The target is a DUF1842 domain-containing protein from Undibacterium.

Target sequence: MGAAMTRQAPASFQASYLLESSSEFGSSLKLELCVDTMLKRIRGICHVQRGPVQFDLELDGGYSELARQCGRDGEGGEQALQVNLVGNPRTIPLRDSALLLKMRLTPDWKAGRADYHLFSRKIDDALVRQDDKWLGR

Starting minibinder sequence: MSINEQKIEYLKKRMKDGQTALLDALDEMEKQGKSDEEVMEHNRGHQKVQRKLVKRIHELEALL

However plausible they seem, all the structures and binding effects here are computed predictions, not measurements.

Q: In the binder's first helix, Glu9 rests against the target's Arg95. What happens with serine in place of Glu9?

A: The variant scores level with the starting design, which remains the reference, the best design so far. Ser9 has no lasting contact with the target, while binder Lys16 gains a salt bridge to target Asp96. The Arg95 contact may be dispensable, or the new bridge may offset its loss.

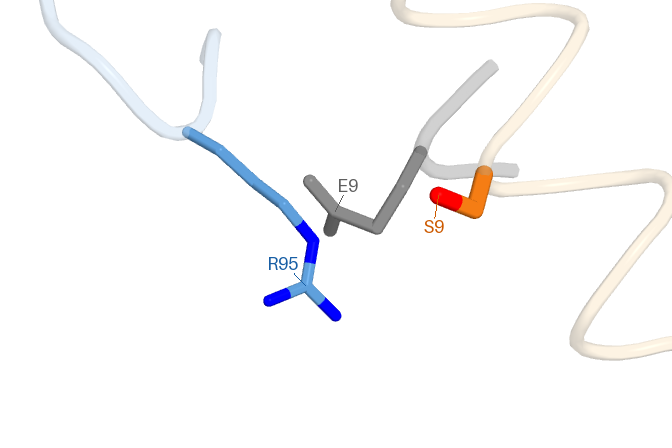
Serine (orange) in place of Glu9 (gray), with the target's Arg95 in blue. The close-ups each come from a single predicted structure, whose polar contacts are dashed; a bond that most other predictions lack is treated as absent in the text.

Q: Binder Asp17, on the same helix, has no regular partner on the target. What does histidine in place of Asp17 do?

A: Predicted stability is about unchanged, and the edit is set aside. His17 finds no partner either, which probably explains why exchanging a negative charge for a ring matters so little.

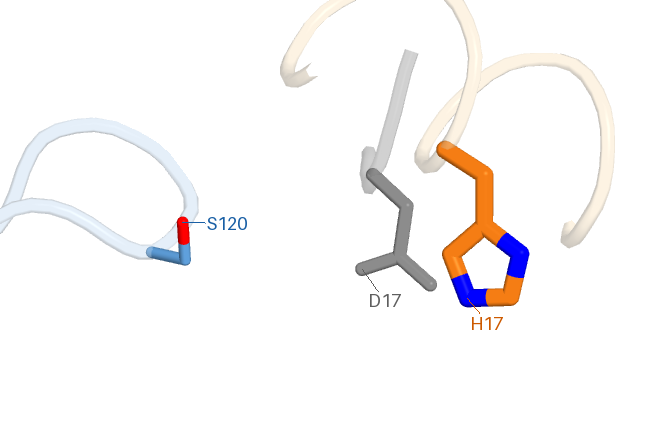
Histidine in place of Asp17, shown with target Ser120.

Q: On the binder's second helix, Val54 touches Ile92 in a target loop. How does serine in place of Val54 fare?

A: It roughly ties with the reference, which stays. Ser54 loses touch with Ile92. Binder Lys12 and Thr20 lose their hydrogen bonds to the target backbone, and binder Lys16 trades contact with target Phe119 for a salt bridge to Asp96. Valine seems not to be essential here.

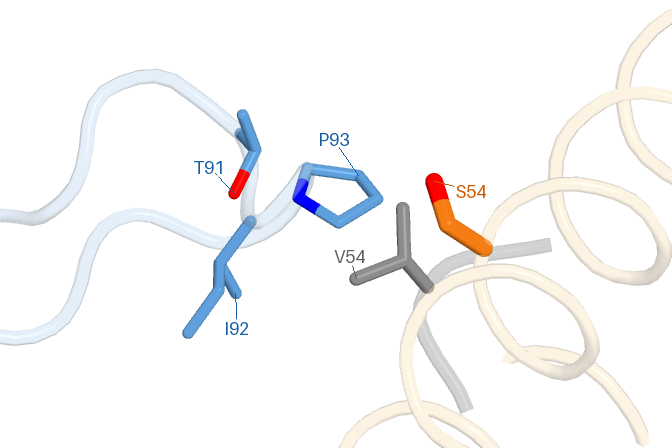
Serine in place of Val54, with target Thr91, Ile92 and Pro93.

Q: Also on the second helix, binder Met40 lies against target Pro52. What about asparagine in place of Met40?

A: No real difference is predicted, so methionine stays. The shorter, polar Asn40 still reaches Pro52, suggesting that this contact does not need a long hydrophobic chain. Elsewhere, binder Lys16 pairs with target Asp96, while binder Lys12 and Val54 leave target Ile92.

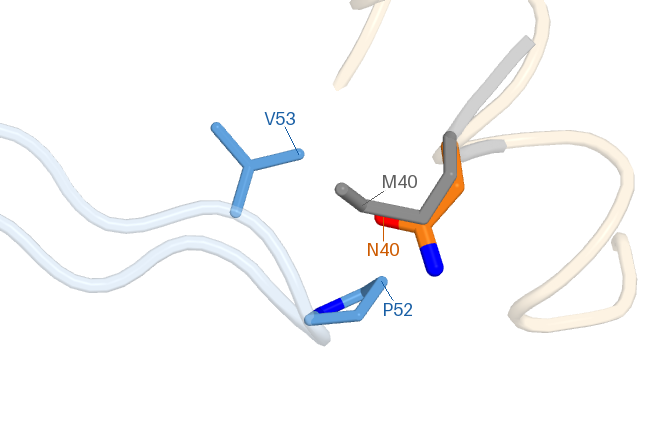
Asparagine in place of Met40, with target Pro52 and Val53.

Q: Lys16, in the binder's first helix, leans on the target's Phe119. What follows from tyrosine in place of Lys16?

A: This edit is predicted to stabilize the complex greatly, and the variant becomes the reference. Tyr16 contacts both Asp96 and Phe119 of the target and hydrogen-bonds to the Phe119 backbone. A broad ring with a hydroxyl can pack and bond at once, and it probably ties these two target loops to the binder. That apparently outweighs binder Lys12 losing its contact with target Ile92 and its hydrogen bond to Pro93.

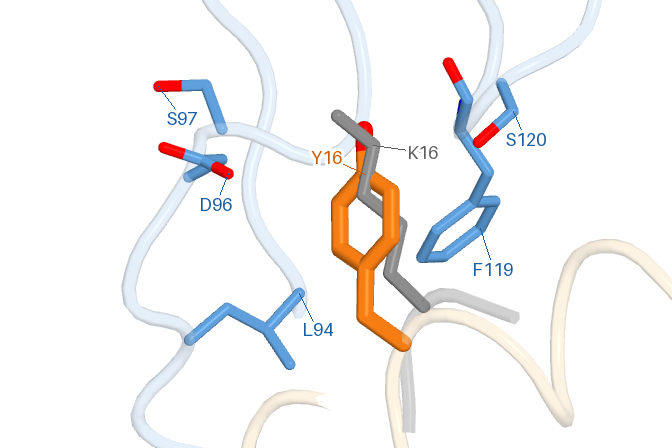
Tyrosine in place of Lys16, with target Leu94, Asp96, Ser97, Phe119 and Ser120.

Q: Binder Asp36, in the second helix, sits against target Pro52. Does asparagine in place of Asp36 change anything?

A: The variant scores on a par with the Tyr16 reference and is not adopted. Asn36 keeps the proline contact, and binder Lys12 picks up target Leu94. Since the two side chains have nearly the same shape, the charge itself seems unimportant.

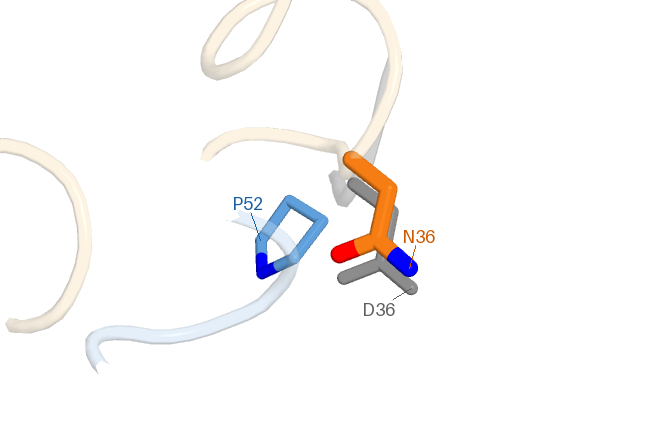
Asparagine in place of Asp36, with target Pro52.

Q: Leu23, in the binder's first helix, nestles among target Phe55, Leu118 and Arg121, while binder Asp36 meets target Pro52. What comes of aspartate in place of Leu23 together with isoleucine in place of Asp36?

A: The pair scores far below the reference and is dropped. The binder cannot be placed reliably on the target, so there are no new contacts to read. Putting a charge against phenylalanine and leucine is a plausible cost, but the effects of the two edits cannot be separated.

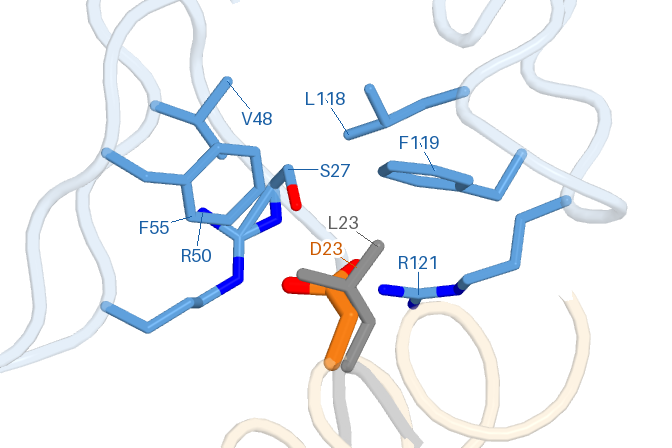
Aspartate in place of Leu23, with the variant laid onto the earlier design's pose and target residues including Phe55, Leu118 and Arg121.

Q: Further along the first helix, binder Leu26 lies on the target strand residues Arg50 and Val53. How does histidine in place of Leu26 do?

A: It is predicted to destabilize the complex severely, and leucine stays. No trustworthy bound arrangement emerges. A flat, polar ring may be a poor match for a surface made of valine and the hydrocarbon stem of arginine.

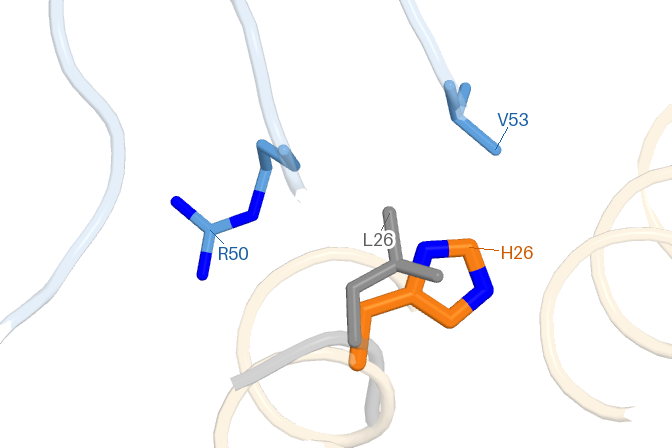
Histidine in place of Leu26, with target Arg50 and Val53.

Q: Binder Leu23 touches target Phe55, Leu118 and Arg121, and its helix neighbor Asp24 forms a salt bridge with that arginine. What happens with threonine in place of Leu23 and asparagine in place of Asp24?

A: This variant scores below the reference, so neither edit is kept. Thr23 only grazes target Arg50 and Arg121, and Asn24 hardly reaches Arg121. Binder Glu30 gains a salt bridge to Arg50, but binder Glu9 loses its bridge to target Arg95, and binder Thr20 its hydrogen bond to target Ser120. Lost hydrophobic packing, lost charge pairing or both could be responsible.

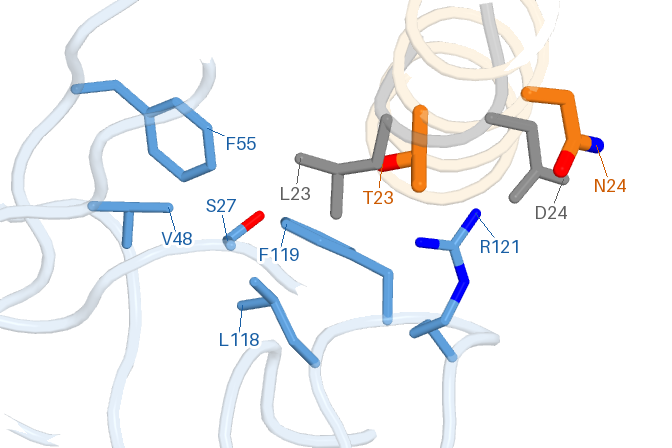
Threonine in place of Leu23 and asparagine in place of Asp24, with target residues including Phe55, Leu118 and Arg121.

Q: One turn from binder Leu23 and its hydrophobic contacts, binder Asp27 touches target Phe25 and forms salt bridges with Arg50 and Arg121. What about phenylalanine in place of Leu23 with glutamine in place of Asp27?

A: Together they are predicted to destabilize the complex, and the reference stands. Phe23 keeps leucine's partners and adds target Phe119. Gln27 still touches Phe25, but offers only a hydrogen bond to Arg121 where the salt bridges were. Binder Thr20 also lets go of target Ser120. Losing the charge beside the arginines is a likely cost, although the larger ring could also be shifting the helix.

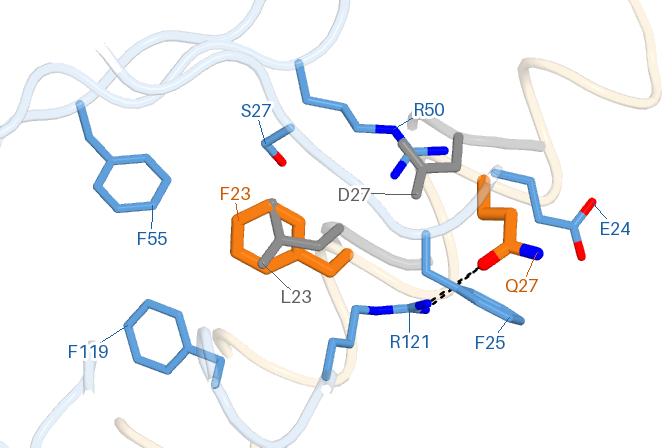
Phenylalanine in place of Leu23 and glutamine in place of Asp27, with target residues including Phe25, Arg50, Phe55 and Arg121.

Q: Neither Leu11 in the binder's first helix nor Gln47 in its second makes lasting contact with the target. What results from asparagine in place of Leu11 and glutamate in place of Gln47?

A: The variant scores above the reference and replaces it, carrying both edits forward with Tyr16. Neither new residue engages the target. Binder Lys12 gains contact with target Leu94, and binder Glu9 loses its salt bridge to target Arg95. These contacts do not explain the gain, and neither edit can take the credit alone.

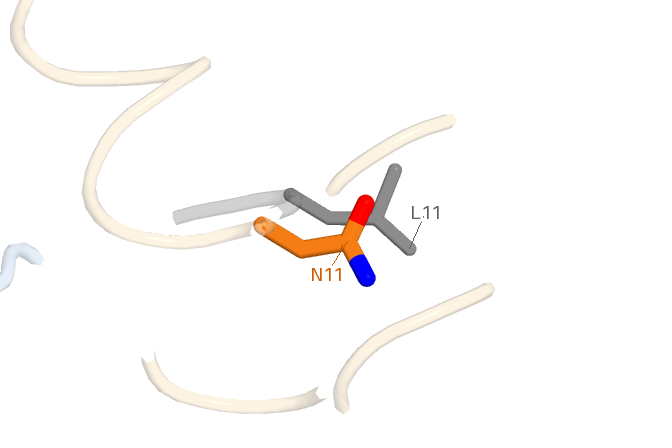
Asparagine in place of Leu11, with no target residue near enough to draw.

Q: Binder Lys12, in the first helix, now runs along the target loop residues Pro93, Leu94 and Arg95. What does valine in place of Lys12 do?

A: A large destabilization of the complex is predicted, so lysine is retained. Val12 merely brushes Leu94, and binder Tyr16 loses its hydrogen bond to the backbone of target Phe119. Gains elsewhere, including a restored bridge from binder Glu9 to Arg95, do not compensate. Short, branched valine probably lacks the reach to follow this loop.

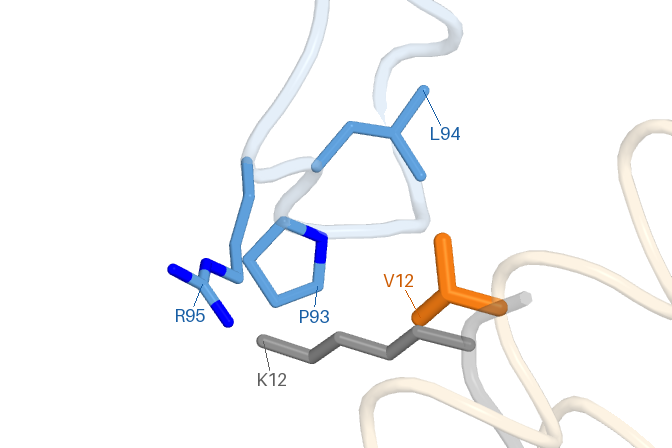
Valine in place of Lys12, with target Pro93, Leu94 and Arg95.

Q: Gln19, on the binder's first helix, contacts target Phe119. How does leucine in place of Gln19 compare?

A: It scores far below the reference and is discarded. Leu19 still touches Phe119, and binder Tyr16 gains target Leu94. However, binder Lys12 leaves target Leu94 and Arg95, and binder Thr20 loses its hydrogen bond to target Ser120. Leucine usually suits an aromatic neighbor, but here its branched shape may disturb how the helix sits.

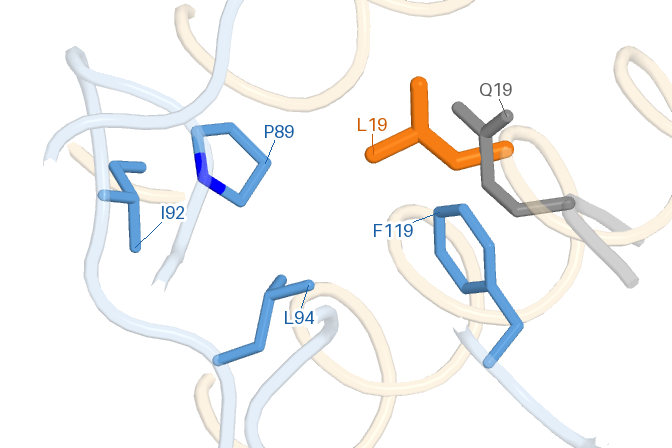
Leucine in place of Gln19, with target Pro89, Ile92, Leu94 and Phe119.

Q: Binder Leu23 meets target Phe55, Leu118 and Arg121, and binder Leu26 meets target Arg50 and Val53. What happens with isoleucine in place of Leu23 and tyrosine in place of Leu26?

A: The combination is predicted to destabilize the complex sharply, and both leucines remain. The binder's position becomes too uncertain to assign contacts. Isoleucine branches closer to the backbone and tyrosine is much bulkier, so either could spoil the fit. The earlier histidine variant makes a ring at position 26 a reasonable suspect.

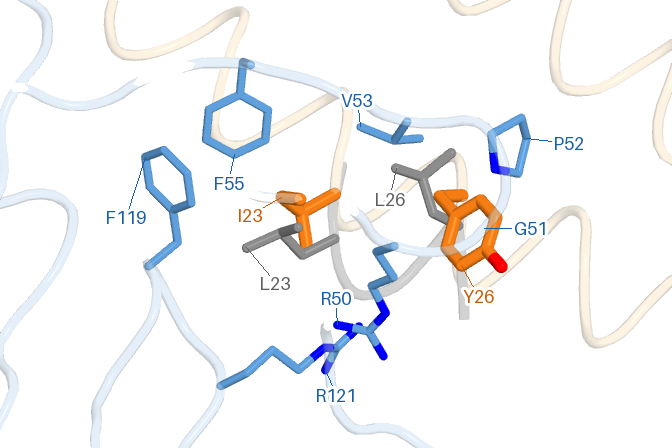
Isoleucine in place of Leu23 and tyrosine in place of Leu26, with target residues including Arg50, Val53, Phe55 and Arg121.

Q: And methionine in place of Leu26, alone, where the binder meets target Arg50 and Val53?

A: The variant scores far below the reference, which is kept. Met26 reaches both partners, yet further up the helix binder Lys12 loses target Pro93 and Arg95, and binder Met15 also loses Pro93. The local contacts do not explain so large a drop. Taken together, the variants at position 26 suggest that leucine's shape matters as well as its hydrophobicity.

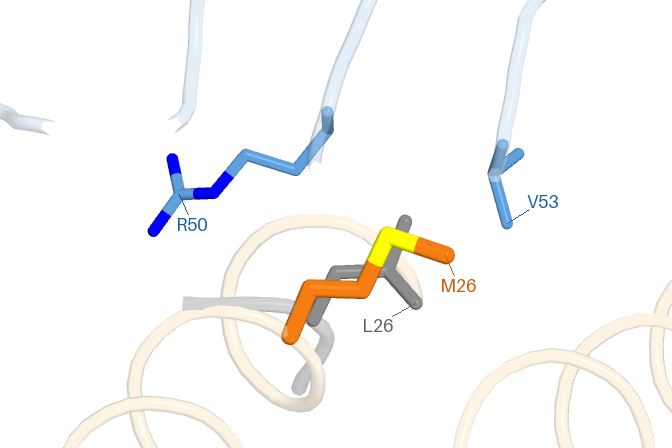
Methionine in place of Leu26, with target Arg50 and Val53.

Q: Back where the binder's first helix touches target Phe119, what does glycine in place of Gln19 bring?

A: The edit is predicted to stabilize the complex, making this variant the reference. Gly19 scarcely meets Phe119. Binder Lys12 gives up target Arg95 but regains Ile92 and the hydrogen bond to the Pro93 backbone, while binder Met15 shifts from target Pro93 to Pro89. Glycine generally weakens a helix, but removing the side chain may let this one settle better against the target loop. Crowding would also fit the leucine result.

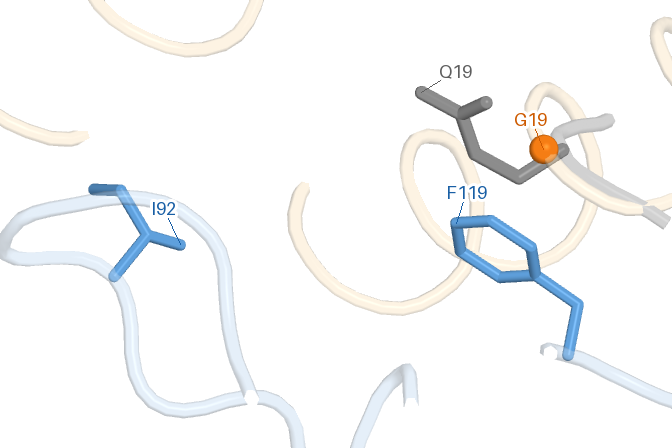
Glycine in place of Gln19, with target Ile92 and Phe119.

Q: Ile57, in the binder's second helix, rests on target Ile92. What is the effect of tyrosine in place of Ile57?

A: It scores below the reference, and isoleucine stays. Tyr57 maintains the Ile92 contact, but binder Lys12 loses its packing with target Pro93 and Leu94, and binder Met15 leaves target Pro89. The larger ring may nudge this loop away from the first helix.

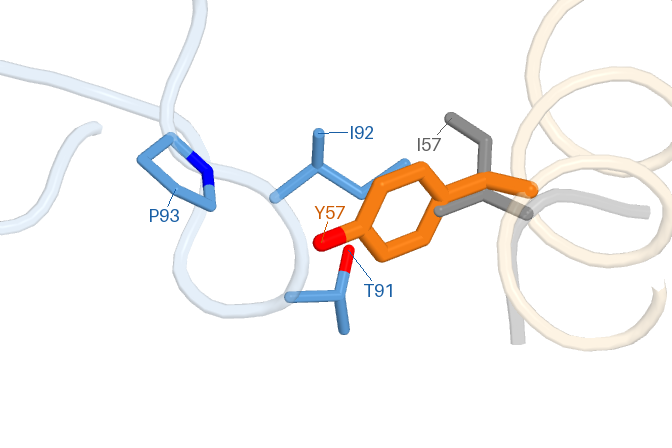
Tyrosine in place of Ile57, with target Thr91, Ile92 and Pro93.

The best design overall has asparagine in place of Leu11, tyrosine in place of Lys16, glycine in place of Gln19 and glutamate in place of Gln47. It scores far above the starting design, and its interface is predicted with confidence.

Final sequence: MSINEQKIEYNKKRMYDGGTALLDALDEMEKQGKSDEEVMEHNRGHEKVQRKLVKRIHELEALL

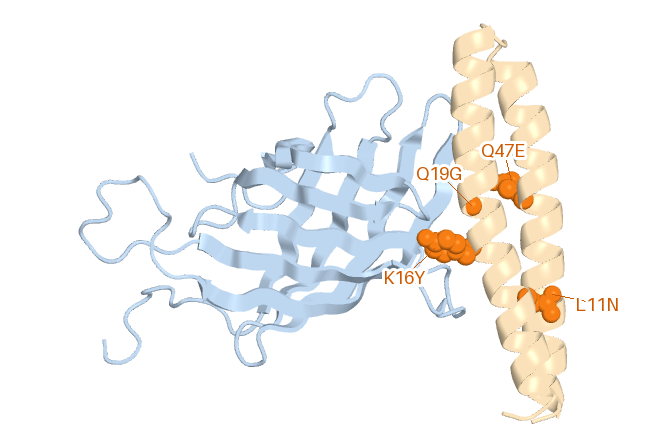
The whole final complex, with the target in pale blue, the binder in pale orange and the side chains that differ from the start as orange spheres.

For this target, the predictions favor a binder whose first helix carries most of the interface. Tyrosine at binder position 16 spans the target loops bearing Asp96 and Phe119. A long lysine at 12, alongside Met15, follows the target loop around Ile92 and Leu94, while glycine at 19 seems to leave useful room and threonine at 20 hydrogen-bonds to target Ser120. Leucine is favored at 26, against target Arg50 and Val53. So are leucine at 23 and acidic residues at 24 and 27, facing the target's Leu118, Arg121 and Arg50, although those three positions are only tested in paired edits.

The binder's second helix covers target Pro52, Val53 and Ile92 and appears more tolerant, accepting polar edits at 36, 40 and 54 with little predicted change. Away from the interface, binder Asn11 and Glu47 are favored as a pair. The predictions argue against valine at 12, leucine at 19, rings or methionine at 26, tyrosine at 57, and replacing Leu23 while neutralizing a nearby aspartate.